User: The target is a thioredoxin family protein from Azovibrio restrictus: MDACSAPPRFRVFCLCAEWCATCREFQPLFERVAARHDQVDFHWVDVETHGDWADALDIETFPTLAVFQDELVLHYGPTYPKELVYVRTLETLLALDAEAARAYVDQDPQRLAWQQAADVEALRGYGRQLAAG

The starting binder is a nanobody, numbered sequentially along its chain: QVQLQESGGGLVQAGGSLRLSCAASGSTSSIYTMGWYRQAPGKEREQVAGIRRRGRTNYADSVKGRFTISRDNDTVYLQMNSLKPEDTAVYYCAAREPGTYENLEPHHYWGQGTQVTVSS

Here is the predicted structure of the unmutated complex.
């Protein structure tokens, strides 16, 4: 048995607000896609009601998507709330193995900068709480 | 569209107080953050204080403990106490809508500005 080759774990956050119409429009799509990826943890986060850590986030665009492979953030930014674009973007990221994900991050200065962002670290902390609970 | 109307600026001696007001009108249901910025001559505009829809506030380090932002319905206030000459600036009310995919840049609305002058 090769216990050292466990597959990477993915976690996806959608950061939104209840008063945002685009968020309400997107949520059914987010949930439908989540149902098709049962090995990926999807979380809908209303930034005003998920506690002080979420309210402290400085979100410029709604909806905002964060995609993690373990502790590595692969995407942090806006998402287009239409199925074709959302699914294509997401599934491209979900297909990356650990080495490909690291290379994907390393080749783009913005993705490298996300690794150090305070908002991303807050999301990592929340993800760790969800895993512990 | 959102319109912002400011009032309350003026001349005050160091150690004094002023209260700025900003009335928001128009399509305010999508406003995420309101707040105050200031710009002194030869300096860049800087955020002084912000307030979210549910009341969360933030302050520049230079004004913490002296300035208080608050909101009453569609009006946002900045109470400025223990004023110093370095607080002299034009103060701008601002409101921010979040971006969307169709307009990725957050929309900002600005008031005309009100002068605050703190004499020593």

Where do they meet?

Advisor: Mostly on target loops, which offer aromatic W19, F62 and Y80 and acidic E48, D58 and E60. Helical D55 and A56 and strand residue P78 also contribute. Nobody has made or assayed these binders, so every structure and binding effect is a prediction. Each variant is compared with the incumbent, the best design so far.

User: The binder's CDR2 residue R52 salt-bridges target D55 and hydrogen-bonds to the D55 and L57 backbone, while CDR3's Y101 rests on target Y80. What do R52W and Y101T do?

Advisor: The variant ranks worse, with no reliable pose. Lost charge pairing or lost aromatic surface could be responsible.

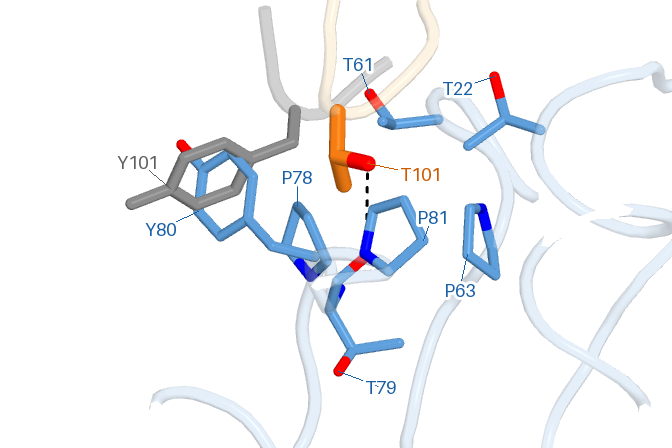
Y101T near target P78, T79 and Y80, with the old side chain gray, the new one orange and target residues blue. Throughout, dashed lines are the polar contacts of just the one model drawn; the text goes by what most predictions agree on, which may be fewer bonds.

User: What about R52Y with R53K? R53, also in CDR2, lies against target W19.

Advisor: The modelled interface deteriorates, and the binder's placement is uncertain. Tyrosine, like tryptophan, cannot form R52's salt bridge, though R53K may contribute.

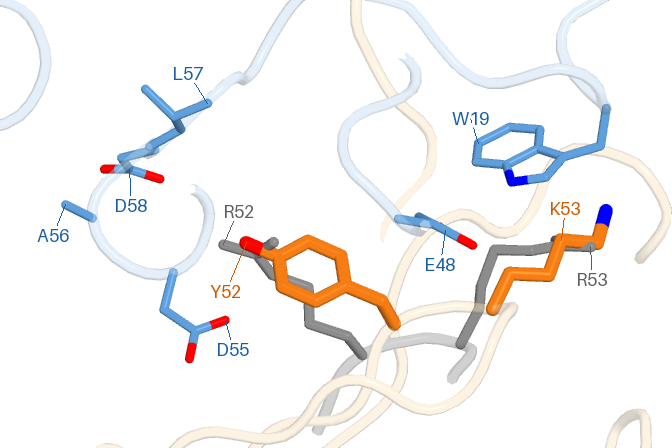
R52Y and R53K near target W19, E48 and D55.

User: CDR1's Y32 touches target W19 and F62, and CDR3's G99 makes backbone hydrogen bonds with target E60 and F62. How do Y32I and G99P fare?

Advisor: Far worse, without a dependable pose. Proline lacks an amide hydrogen, so it plausibly disrupts that backbone pairing.

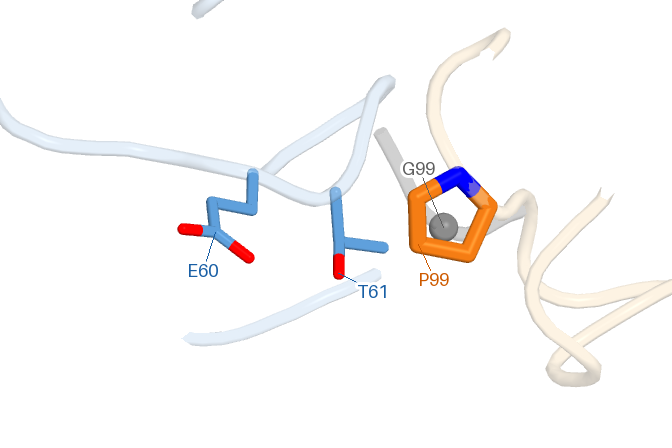
G99P beside target E60 and T61.

User: Take S30N, Y32L, R54K and P106H. CDR1's S30 grazes target W19, CDR2's R54 salt-bridges target E48, and CDR3's P106 leans on target E60.

Advisor: This ranks better and becomes the incumbent. N30 brushes target W19, C20 and A21, L32 meets W19 and E60, and K54 hydrogen-bonds to E48's backbone. H106 gives E60 a hydrogen bond that proline cannot, which may help, but no replacement is isolated.

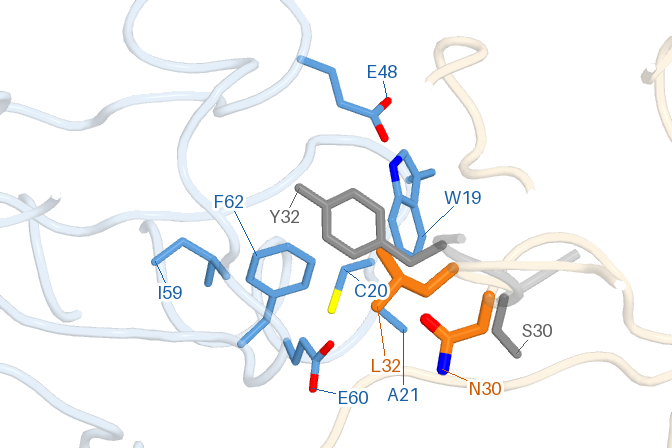
Y32L and S30N near target W19, C20, A21 and E60.

User: And N30Y with R56P? N30 makes those light contacts, while CDR2's R56 now bonds to target D55's backbone and salt-bridges target D58.

Advisor: The variant ranks far worse and has no trustworthy pose. Proline removes a charge facing acidic residues and may distort CDR2; the bulkier tyrosine could also interfere.

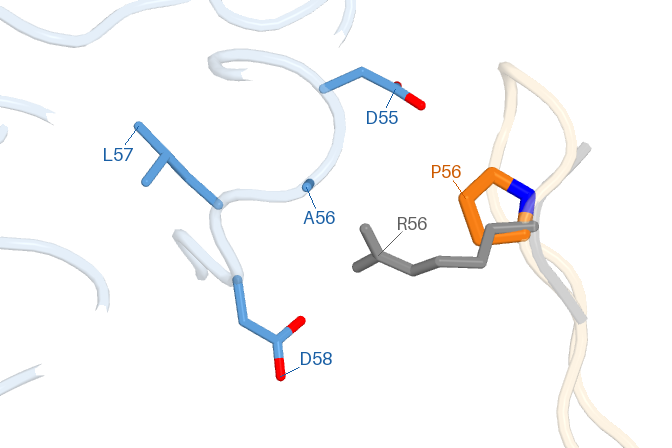
R56P near target D55 and D58, with the variant laid onto the earlier design's pose.

User: Suppose L32Y and K54R revert, alongside R96Y and Y101P. L32 touches target W19 and E60, K54 touches E48, CDR3's R96 salt-bridges E60, and Y101 covers P78, T79 and Y80.

Advisor: The modelled interface deteriorates, leaving the pose unresolved. Losing the charge at 96 or the aromatic ring at 101 are both plausible causes.

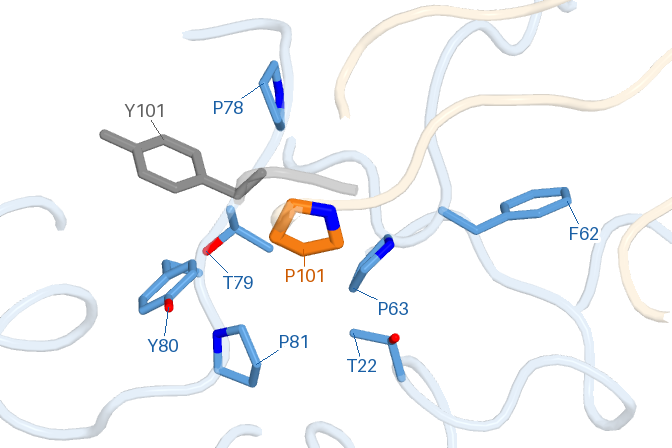
Y101P near target P78, T79 and Y80.

User: What if just L32Y and H106P revert, replacing the leucine against target W19 and the histidine bonded to target E60?

Advisor: That ranks worse. Y32 touches target W19 and F62 again, and P106 meets E60 without a hydrogen bond. Binder R52 also loses its salt bridge to target D58. L32, H106 or both therefore seem to matter.

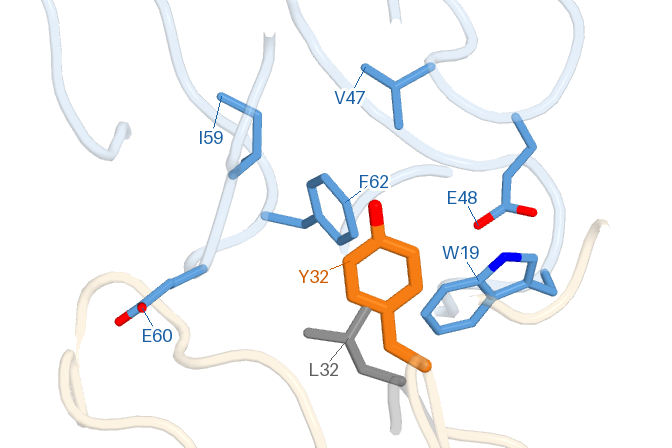
L32Y near target W19, E60 and F62.

User: CDR3's P98 nestles against target W19 and F62, and Y101 against P78 through Y80. How about P98M with Y101F?

Advisor: The result ranks far worse, and no convincing pose emerges. Methionine may loosen a loop that proline stiffens, although the missing tyrosine hydroxyl could count too.

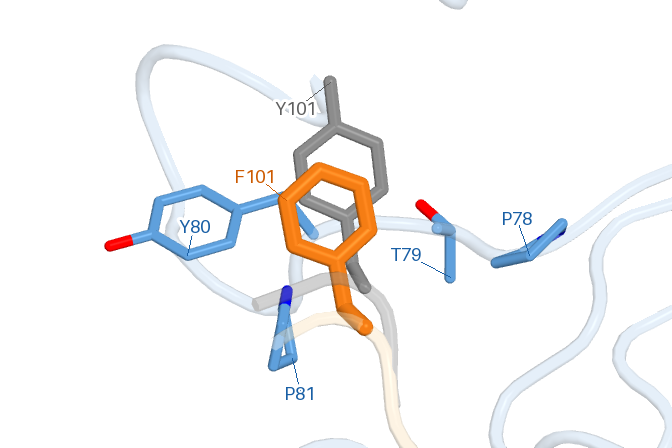
Y101F beside target P78, T79 and Y80.

User: R53 contacts target W19 and E48, and H106 bonds to target E60. What follows from R53G and H106Q?

Advisor: The modelled interface deteriorates sharply, with no settled pose. Glycine leaves no side chain to cover W19, and glutamine may not reproduce histidine's bond.

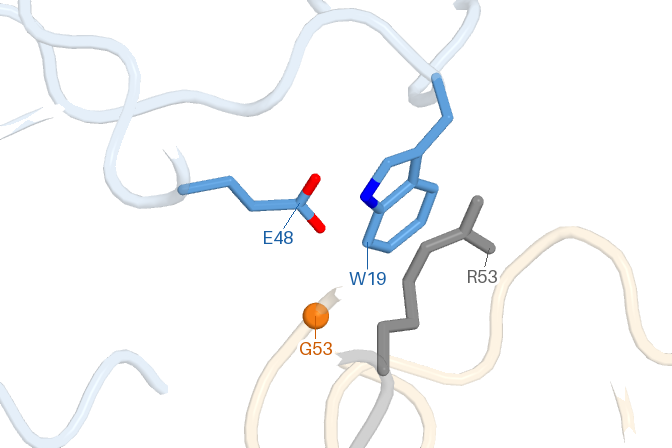
R53G near target W19 and E48.

User: Consider R53Y, R56Y, T100L and Y101W. The arginines face target W19, E48, D55 and D58; CDR3's T100 skims target T22, T61 and F62; Y101 covers P78 through Y80.

Advisor: Together they rank far worse and cannot be placed reliably. Removing two positive charges while adding bulk probably suits this acidic site poorly.

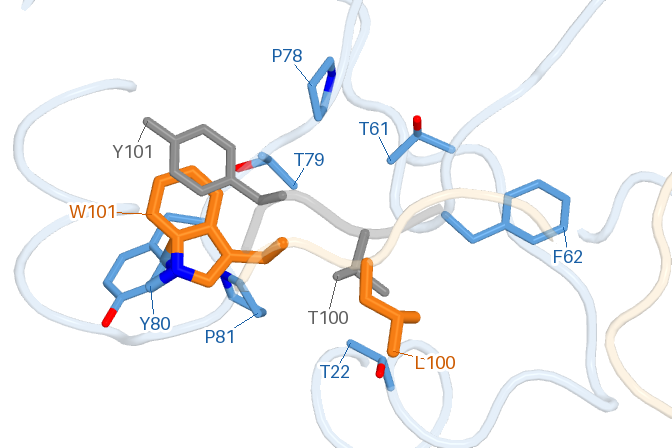
Y101W and T100L near target T61, F62 and Y80.

User: CDR2's N58 has no steady contact, and G99 pairs with the target backbone at E60 and F62. What do N58K and G99R bring?

Advisor: The modelled interface improves, making this the incumbent. Binder K58 salt-bridges target D58. R99 keeps the backbone pairing and adds contact and a hydrogen bond with target T61, so glycine is not required there. Either replacement could supply the gain.

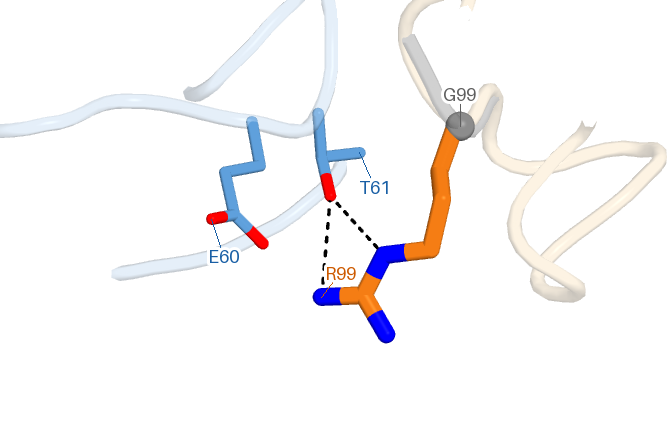
G99R beside target E60 and T61.

User: How do N30S and Y101I compare? N30 brushes target W19 and C20, and Y101 still covers P78 through Y80.

Advisor: They rank far worse, with the pose in doubt. Branched isoleucine may fit that patch less well than a flat ring, but the serine's effect is inseparable.

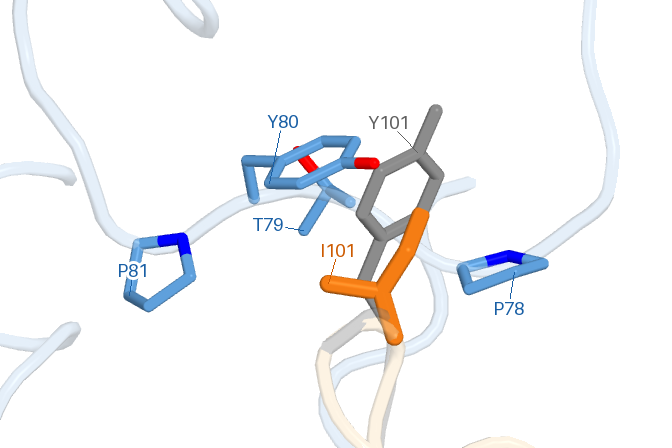
Y101I near target P78, T79 and Y80.

User: R53 touches target W19 and now salt-bridges E48, which K54 also touches. What happens with R53M and K54H?

Advisor: The modelled interface deteriorates badly, and no firm pose remains. Both replacements give up a full positive charge beside target E48, a likely cost.

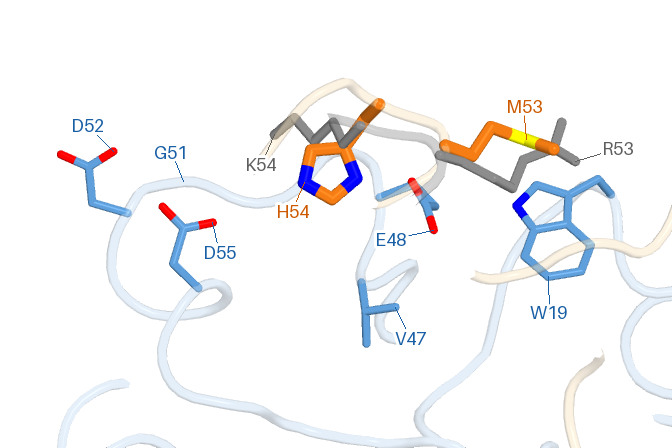
K54H and R53M near target W19 and E48.

User: And R96K alone, where the arginine salt-bridges target E60?

Advisor: It ranks better and is carried forward. K96 keeps the bridge, and binder R52 regains one with target D58. Lysine's smaller charged tip may fit more easily, though the contacts hardly establish that.

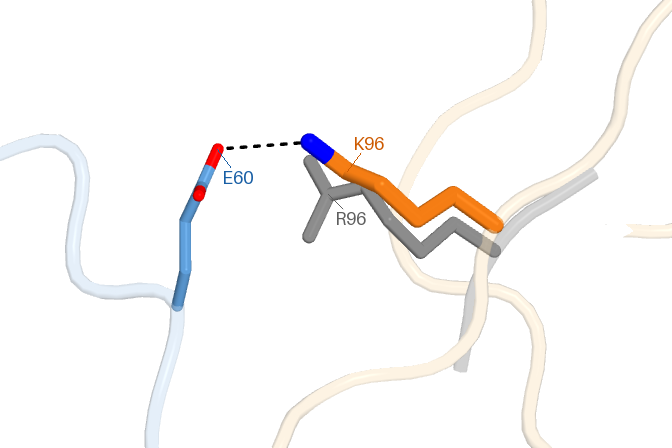
R96K beside target E60.

User: L32 sits against target W19, E60 and F62, and R56 against target D55 and A56. What about L32R with R56I?

Advisor: This variant ranks far worse, lacking a credible pose. It puts charge into a largely aromatic patch and removes charge from an acidic one; either could hurt.

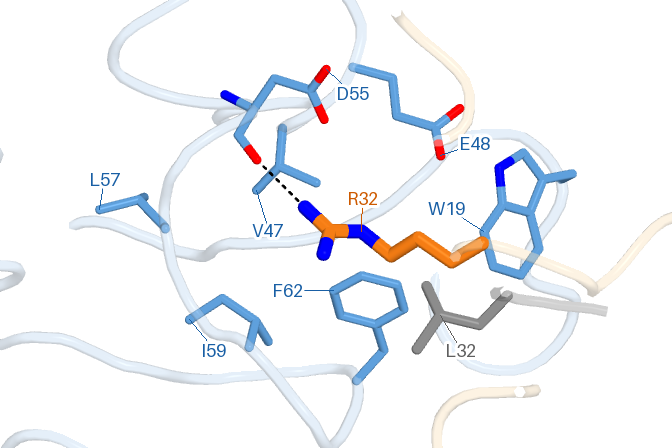
L32R near target W19, I59 and F62.

User: Neither H107 nor H108 in CDR3 steadily touches the target. What do H107T and H108Y do?

Advisor: The modelled interface improves, so both join the incumbent. Neither new residue makes steady contact, but binder E102 now meets target Y80, while R52 loses its bridge to target D55. The contacts leave the gain unexplained; an effect on loop shape is possible.

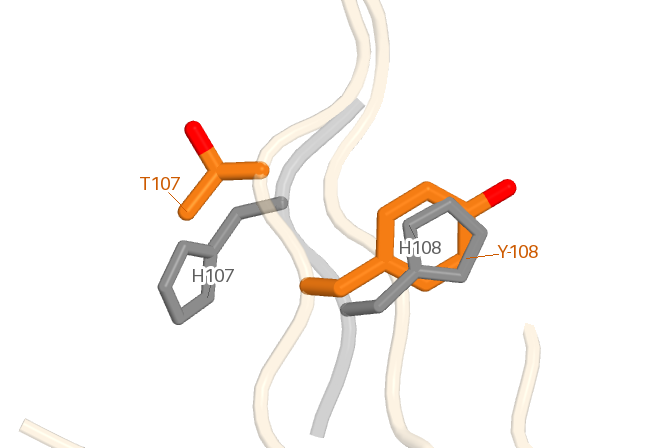
H107T and H108Y, with no target residue close enough to be drawn.

User: What about P98A by itself, replacing the proline against target W19 and F62?

Advisor: It ranks far worse. A98 still touches both rings, but binder Y101 loses target P78 and E102 loses Y80. Proline apparently holds the rest of CDR3 in position, which would also fit the earlier methionine result.

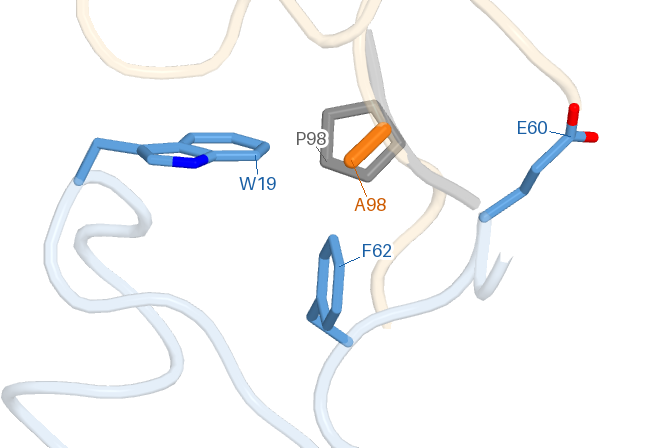
P98A near target W19, E60 and F62.

User: R53 lies on target W19, and Y101 on P78 through Y80. How do R53K and Y101V fare?

Advisor: They rank worse. Both keep those partners, although binder E102 loses target Y80. The smaller side chains may cover the same surfaces less fully.

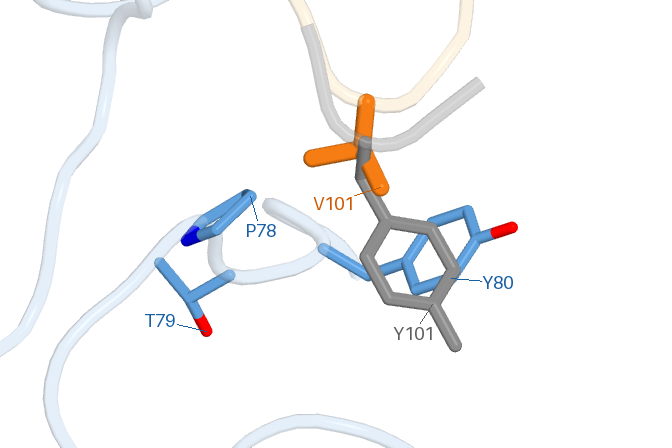
Y101V near target P78, T79 and Y80.

User: Which design is best overall?

Advisor: The incumbent carrying S30N, Y32L, R54K, N58K, R96K, G99R, P106H, H107T and H108Y. It ranks far better than the start, and its predicted interface is moderately confident.

Its sequence is: QVQLQESGGGLVQAGGSLRLSCAASGSTSNILTMGWYRQAPGKEREQVAGIRRKGRTKYADSVKGRFTISRDNDTVYLQMNSLKPEDTAVYYCAAKEPRTYENLEHTYYWGQGTQVTVSS

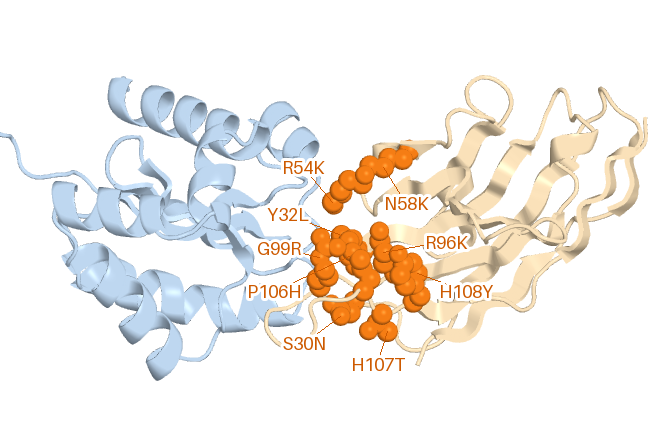
The final complex, with the target pale blue, the binder pale orange and side chains differing from the start as orange spheres.

User: What does this target want from a binder?

Advisor: The predictions favor positive side chains facing its acids: binder R52, K54, R56 and K58 around target E48, D55 and D58, and binder K96 with the hydrogen-bonding H106 at target E60. They also favor nonpolar L32 and rigid P98 against target W19 and F62, with R53 lying on W19. Binder R99 pairs with the target backbone while reaching T61, and aromatic Y101 covers target P78 through Y80.

The predictions argue against stripping positive charge from CDR2, introducing proline at binder 56 or 99, and replacing P98 or Y101. Of these warnings, only the one for P98 rests on an isolated replacement; the others come from combinations and are less certain.